# Fitting a minibinder to a helix and loop of a UPF0102 protein

The surface covered by this binder consisted mainly of a helical stretch and a neighboring glycine-rich loop. The helical face mixed acidic side chains with small alanines, a tryptophan and a histidine, offering both charges to pair with and nonpolar surface to cover. It belonged to the UPF0102 protein C0622_09675, from Desulfuromonadaceae.

Target sequence: MEPAITVKRSPVSVRPPCIVKPLLVCGNIWSVAVTDERLALGAWGEEQAVHYLEKLGMKILERNYRTPVGEIDIVARQRKLLVFVEVKTRRSNAFGTPQEAVGPRKQQQIIRTAQWYLQNLGETRLQPRFDVVAVLGRGNGAAEITHLVDAFSL

Starting minibinder, 69 residues: QPEIEYSPAEIRRVWERYFERMRRGYRRLRREGRLEEARRFYRAHRRVFDENGPPELLEEFRRRFDALQ

Structure prediction before any mutation:
Amino acid sequence: MEPAITVKRSPVSVRPPCIVKPLLVCGNIWSVAVTDERLALGAWGEEQAVHYLEKLGMKILERNYRTPVGEIDIVARQRKLLVFVEVKTRRSNAFGTPQEAVGPRKQQQIIRTAQWYLQNLGETRLQPRFDVVAVLGRGNGAAEITHLVDAFSL
Amino acid sequence: QPEIEYSPAEIRRVWERYFERMRRGYRRLRREGRLEEARRFYRAHRRVFDENGPPELLEEFRRRFDALQ
């Protein structure tokens, strides 16, 4: 007689604890760990991007600018340019992942958020520009930065 | 395109800024009583440093991470 394979069932109204190994069951533990690692890597990537932009002579105006319609990672100024920056952080061994420009949905979210920022400034002669800064971790404290200037526009 | 080389002092400055923002976030979570989240936050950032930190700073920053607990 073959023993039955037992799968733990969720209790009624709350997410149950998972008894089996995290890789195989209960996405909450697995999802939270992956999400936390991505957020932490992103925070590190943002510090790299801020330093890079400052080294170019930009003044950082906002970080993690949040509105009801979206979020912008960095708002910076360079002379008459108001630069809205999306930071993308990746590990060097991320196989096959294209280093793509920001997808259309994210572009629209960033644009709407930038319009929110511009409305709060009132009338200005600053010209908006949307950049992407890609940060690639190298494992030795260094990072490789790819700066896509004017990556998309209104 | 400019050829930018970061000095050891600049590399340290970036890691100091990262550490201070992480420390502030960790302290806030603990102040708010969100202890499980604080533990996960700490471990995630500790891993970022362990995997990406400059070798010459590893022992110093590991001690500073340990001191947060």

In the starting design, the binder's helix 1 laid V14, W15 and Y18 along the target between A43 and H51, while its R17 and R21 paired with target glutamates. Helix 2 covered the target from V32 to W44, and the turn after it met the target loop at N140 and G141. The binder's N-terminal loop rested near target H51, Y52 and K55.

All structures and binding effects here are predictions and may be mistaken. Each mutant was made from, and compared with, the best design so far, called the parent.

## The binder's N-terminal loop

P2A had essentially no predicted effect on binding to the target, and the parent stayed. Neither proline nor alanine held a steady contact from this spot near the binder's tip. A few contacts changed elsewhere, with binder I11 reaching target G141, for example, but they brought no net benefit.

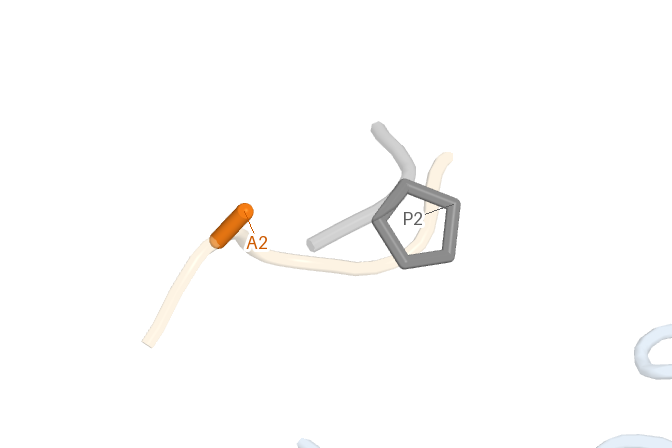
P2A, with the old binder laid onto the new pose, the old side chain gray and the new one orange; target residues, blue in close-ups, are too distant to appear here. In every panel, a dashed line is a polar contact in that particular model; the discussion ignores those that don't recur across predictions.

The computed binding outcome for Y6M, compared with the parent, was a gain. The binder's tyrosine had leaned on target H51 and K55, whereas methionine reached A142 in the target loop. Next door, binder E5 gained a backbone hydrogen bond to target K55. A slender, flexible side chain may fit between the target's helix and loop more easily than a rigid ring. This mutant became the parent.

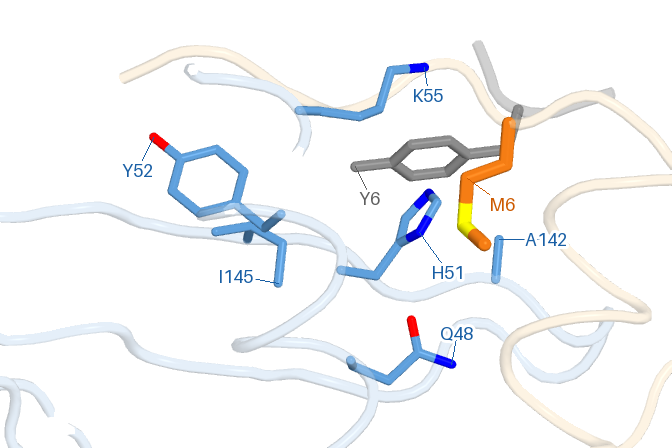
Y6M among target Q48, H51, Y52, K55, A142 and I145.

## Around the target's tryptophan

The model suggested that Y18I+N52R left affinity far lower than before, and the pair was dropped. On helix 1, isoleucine kept the tyrosine's contacts with target W44 and E47 but lost A43. At the end of helix 2, arginine still touched target W44 and added L41, but it traded the asparagine's backbone hydrogen bond with target G141 for a bond to the backbone of target R91. The binder also shifted. Either mutation could have caused the damage.

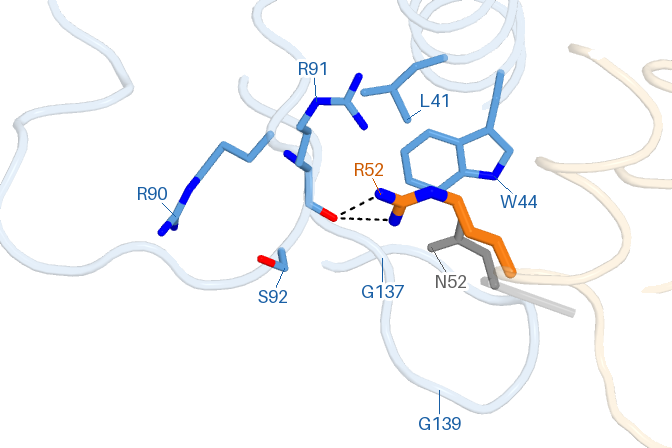
N52R with target residues including L41, W44, R91 and G137.

Y18N alone was predicted to be strongly unfavorable and was not kept. Like isoleucine, asparagine touched target W44 and E47 but missed A43, and binder R21 lost its contact with that alanine too. This single mutation showed how much position 18 mattered. A broad aromatic ring probably covers the low surface over target A43 in a way that a short polar side chain cannot.

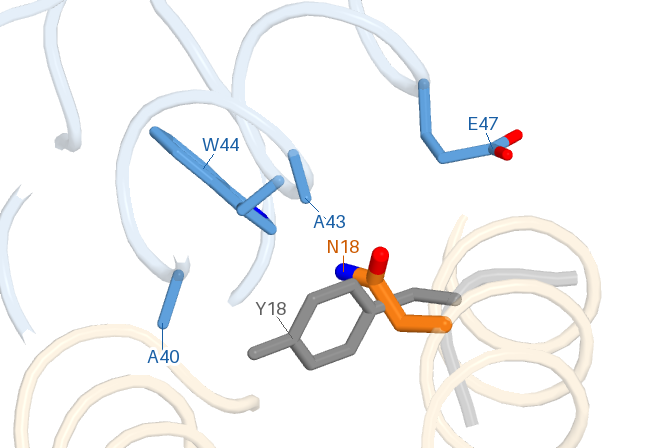
Y18N facing target A40, A43, W44 and E47.

## The binder's loops and the end of helix 2

Against the parent, the predicted outcome for I4N+E5G was a wash, so nothing was carried forward. Binder position 4 gave up its packing against target Y52 and K55, and glycine at position 5 only grazed K55, without the earlier backbone hydrogen bond. The binder moved on the target as well. Those loop contacts were apparently dispensable, at least in the shifted pose.

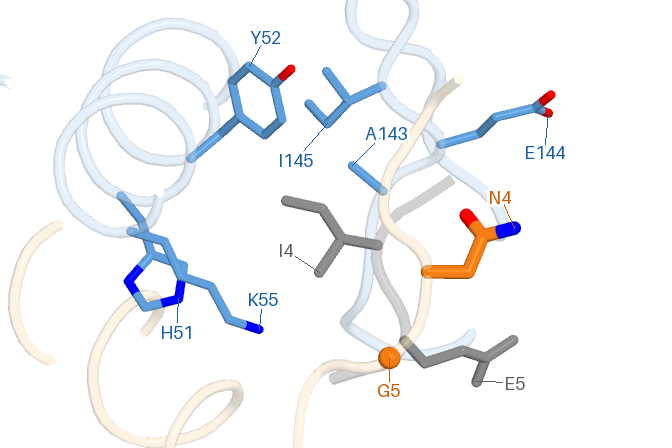
I4N+E5G near target H51, Y52, K55 and A143 to I145.

Modelled affinity after E3W+R34F was far below the parent's, and the mutant was discarded. Binder E3 had formed a salt bridge with target R138, while tryptophan instead lay against target R138, A143 and E144. Binder position 34 had no lasting target contact in either form. The pose changed, and binder R40 lost both its packing against target V32 and its salt bridge to target D36. The lost charge pairs may explain the drop, but the two mutations' effects could not be separated.

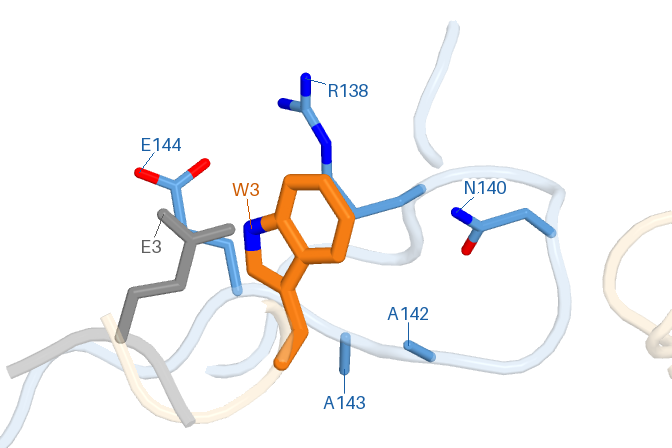
E3W beside target R138, N140 and A142 to E144, with the old binder laid onto the new pose.

E5P+G53A was computed to be highly unfavorable for binding, leaving the parent in place. Proline preserved the backbone hydrogen bond to target K55, and alanine, like the glycine before it, only brushed the target loop. However, binder N52 came away from target W44, and binder R21 from target A43. Both mutations restrict the backbone, and a glycine just after a helix often adopts angles that alanine tolerates poorly, so strain is one possible cause.

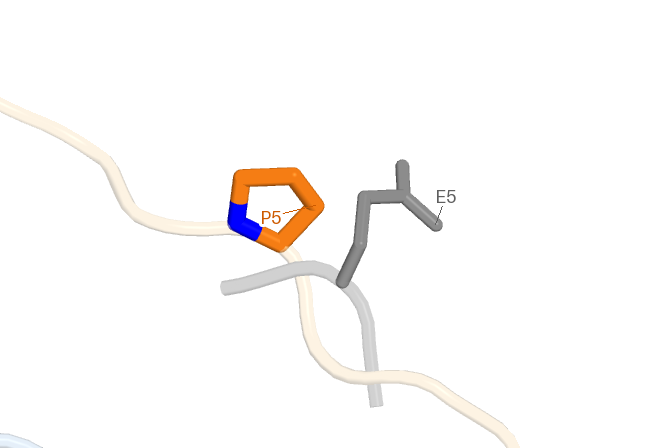
E5P, with no target residue near enough to be drawn.

For I4N+N52F, the predicted result relative to the parent was a gain, and this mutant became the new parent. Phenylalanine retained the contact with target W44 and the backbone hydrogen bond with target G141, while extending to target L41, R91 and G137. As the binder repositioned, its N4 hydrogen-bonded to the backbone of target I145, replacing the isoleucine's contacts with target Y52 and K55. Binder E51 also met target R91.

The ring plausibly filled a partly nonpolar recess that asparagine had left open. Still, N4 made contacts here that it had lacked in I4N+E5G, so the credit belonged to the pair.

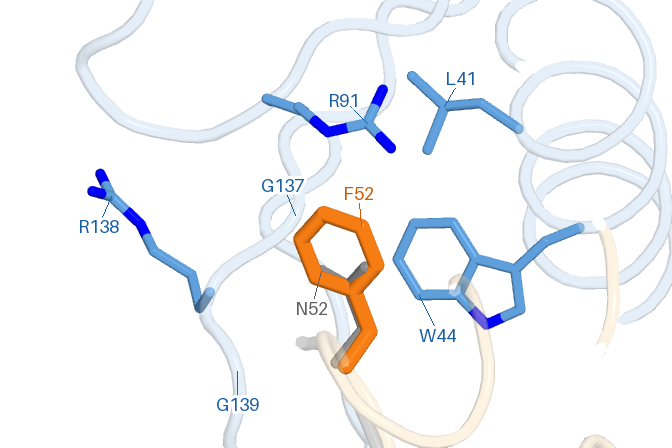
N52F among target L41, W44, R91 and G137 to G139.

The model suggested that E3Q+G53N left affinity about where it was, and neither mutation was retained. In this parent, binder E3 lay against target Y52 and L56, contacts that glutamine did not keep. Asparagine at position 53 turned a glancing approach to the target loop into a backbone hydrogen bond with G141. Asparagine adopts glycine-like backbone angles more readily than alanine does, which might explain why this pair was tolerated and E5P+G53A was not.

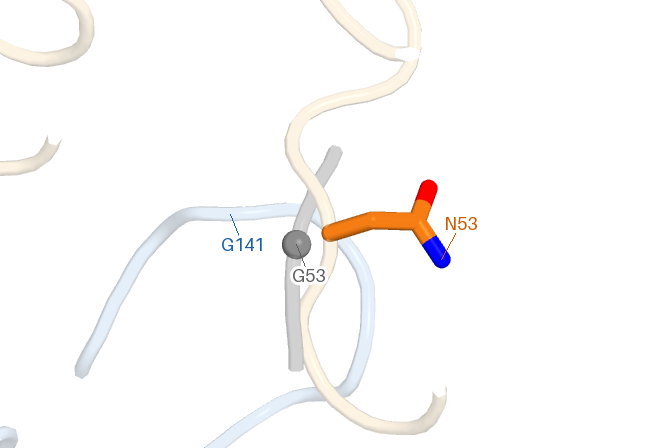
G53N next to target G141.

N4E+M6L was unfavorable in the prediction and was set aside. Glutamate lost the asparagine's hydrogen bond to target I145 and merely skimmed target K55. Leucine touched target H51 in place of the methionine's partner, A142. Hydrogen bonds from binder E5 to target K55 and from binder E10 to target H51 also disappeared. Together, the mutations seem to have loosened the N-terminal loop's hold, even though leucine is a common substitute for methionine.

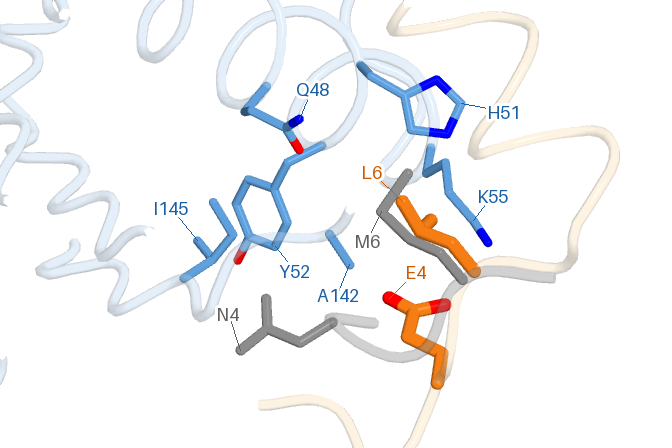
N4E+M6L with target Q48, H51, Y52, K55, A142 and I145.

## Behind and beside the contact face

With the parent as the reference, F19Y+F49L came out as a predicted gain, and both mutations were carried forward. Neither binder position, 19 on helix 1 or 49 on helix 2, made a steady target contact before or after. The contacts therefore did not explain the result. Altered packing within the binder is one possibility.

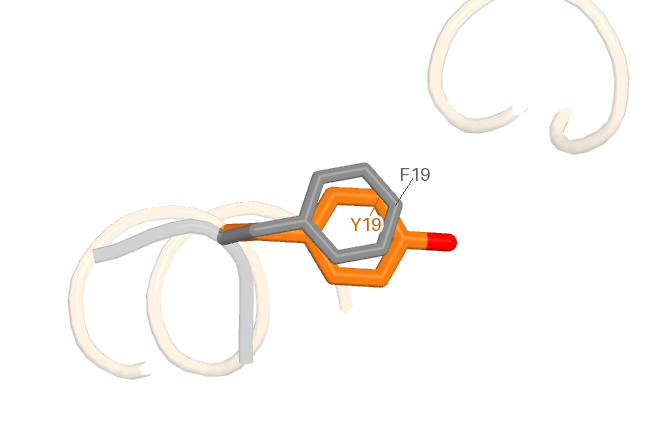
F19Y, with no target residue within drawing distance.

According to the model, E3A left affinity essentially unchanged, so the parent stood. The binder's glutamate had no stable partner in this parent, and alanine only just reached target K55. With little to lose or gain, position 3 appeared to contribute little in this pose.

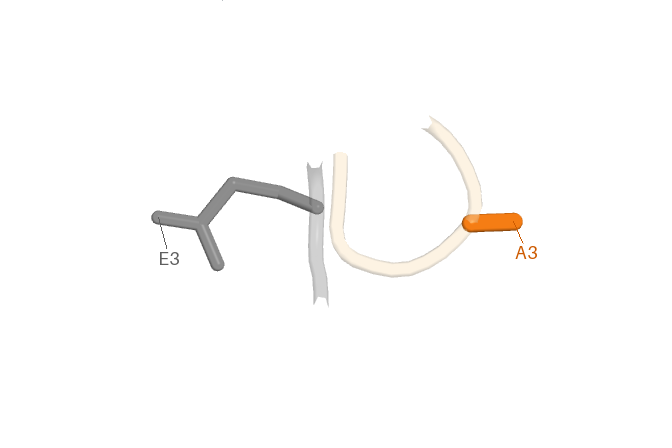
E3A, with the old binder laid onto the new pose and no target residue close enough to show.

E3A+M6Q had no appreciable predicted effect on binding and was not adopted. This time alanine settled against target Y52 and L56, which the parent's glutamate had not held. Binder M6 by now touched both target H51 and A142. Glutamine let go of H51, kept A142, and hydrogen-bonded to target Q48 and the backbone of target A143. Its reach resembles methionine's, suggesting that length and flexibility mattered more at position 6 than a purely nonpolar tip.

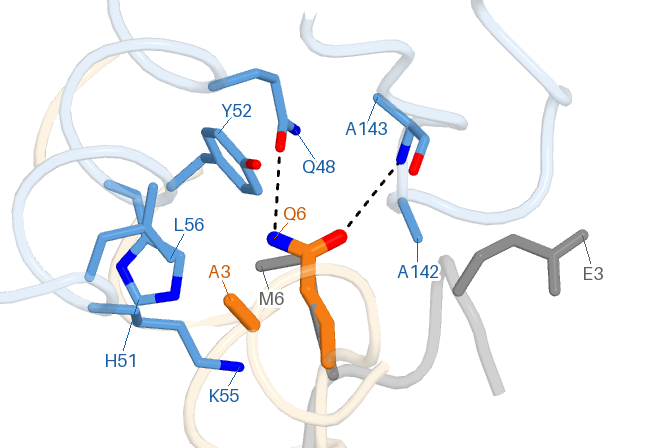
E3A+M6Q with target residues including Q48, H51, Y52, L56, A142 and A143.

The modelled outcome for E5F+A44D was a loss relative to the parent, which was kept. Phenylalanine made only glancing contact with target K55, and the backbone hydrogen bond there was gone. On helix 2, binder A44 had sat against target D36, and aspartate now pressed a negative charge against both D36 and E37. Binder R40 also slipped off target V32. Repulsion from this acidic patch is a likely contributor, although A44D was never tried alone.

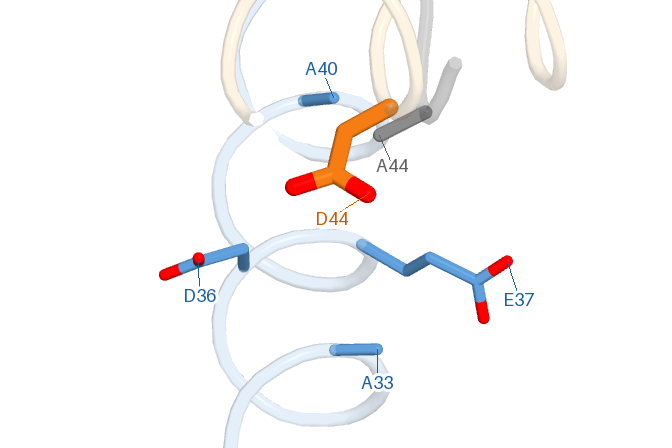
A44D opposite target A33, D36, E37 and A40.

## The contact face of helix 1

The model put affinity far lower after M6S+V14K, and the mutant went no further. Serine kept neither of the methionine's contacts with target H51 and A142. Binder V14 had nestled among target E47, Q48 and H51, whereas lysine lost E47 and added a hydrogen bond to Q48. The binder shifted, losing its I11 contact and W15 hydrogen bond with target G141, along with its E10 hydrogen bond to target H51. Shortening one side chain while putting a long, charged one in a compact site probably disturbed the wider fit.

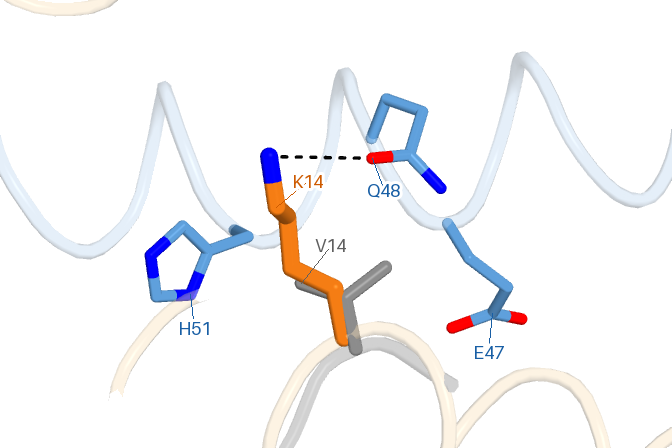
V14K against target E47, Q48 and H51.

V14L+Y18F was predicted to be very unfavorable and was dropped. Leucine touched the same target residues as valine, but phenylalanine kept only target W44, losing the tyrosine's contacts with A43 and E47. Binder E10 again lost its hydrogen bond to target H51. The tyrosine hydroxyl may help seat the ring, or the larger leucine may have nudged the helices apart. The pair could not distinguish these explanations.

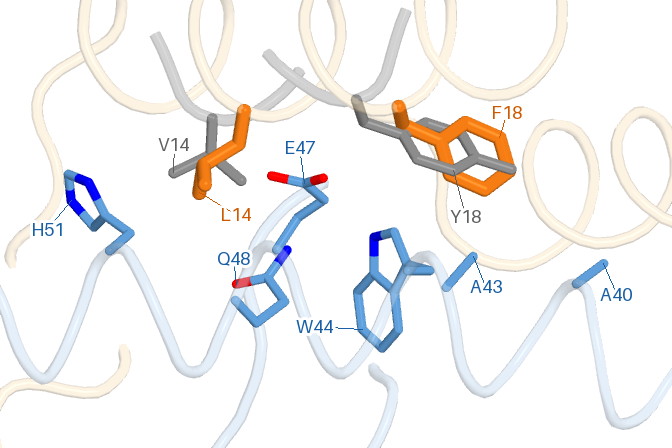
V14L+Y18F along target A40, A43, W44, E47, Q48 and H51.

Compared with the parent, the computed outcome for V14F+Y18V was a large loss, and it too was rejected. The parent's V14 and Y18 had together covered target A43, W44, E47, Q48 and H51. The mutant could not be placed reliably on the target, so its contacts were unknown. Reversing the order of small and large side chains along helix 1 may have spoiled the match in shape.

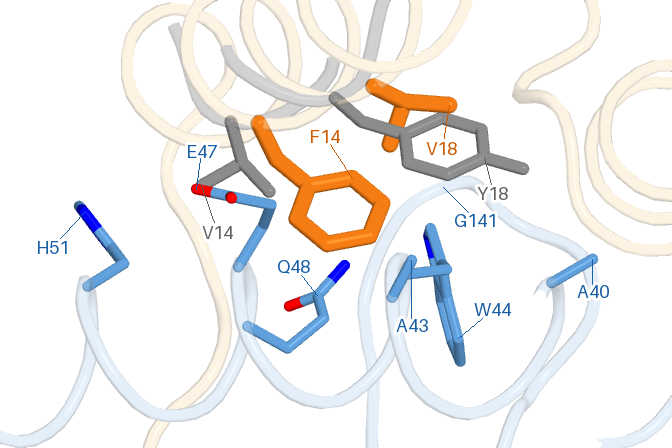
V14F+Y18V laid onto the parent's pose, with target A40, A43, W44, E47, Q48, H51 and G141.

## What this target wants from a binder

The best design overall carried I4N+Y6M+F19Y+F49L+N52F. It was predicted to bind far better than the starting design, and its interface was modelled with confidence.

Final sequence: QPENEMSPAEIRRVWERYYERMRRGYRRLRREGRLEEARRFYRAHRRVLDEFGPPELLEEFRRRFDALQ

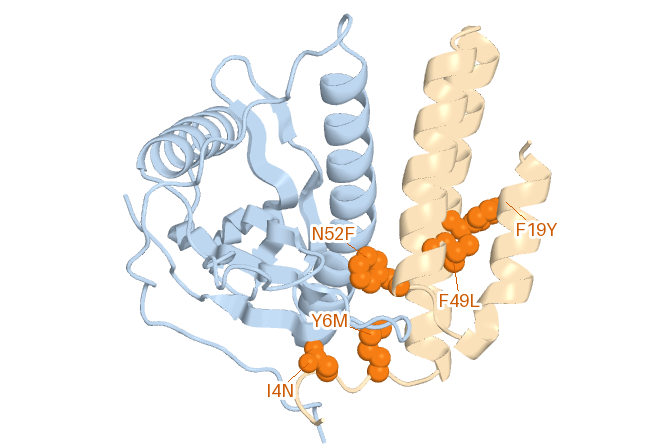
The whole final complex, with the target pale blue, the binder pale orange and the side chains that differ from the start shown as orange spheres.

The predictions favored a nonpolar, aromatic center around target W44, built from binder W15, Y18, V48 and F52. Tyrosine at position 18 had the clearest support, since every mutant that replaced it fared far worse, including the single mutation Y18N. Beside it, the better designs kept a compact valine at position 14, although that position was only changed in pairs. At position 52, the favored design had a ring that reached target L41 while preserving the backbone hydrogen bond to target G141.

At binder position 6, the predictions favored a long, unbranched side chain able to reach target A142, with methionine retained and glutamine tolerated. Polar contacts ringed the center. Binder N4 bonded to the backbone of target I145, binder R17, R21, R40 and R47 paired with the target's acidic residues, and binder E10 and E51 paired with target K55 and R91. Those charged binder positions were never mutated, so their individual worth remained untested.

The predictions argued against shrinking Y18 and, on the weaker evidence of paired mutations, against enlarging V14, shortening M6, placing an acid at binder position 44, or stiffening the loops with E5P+G53A. They also favored Y19 and L49 together, so binder positions that make no steady contact with the target deserve attention too.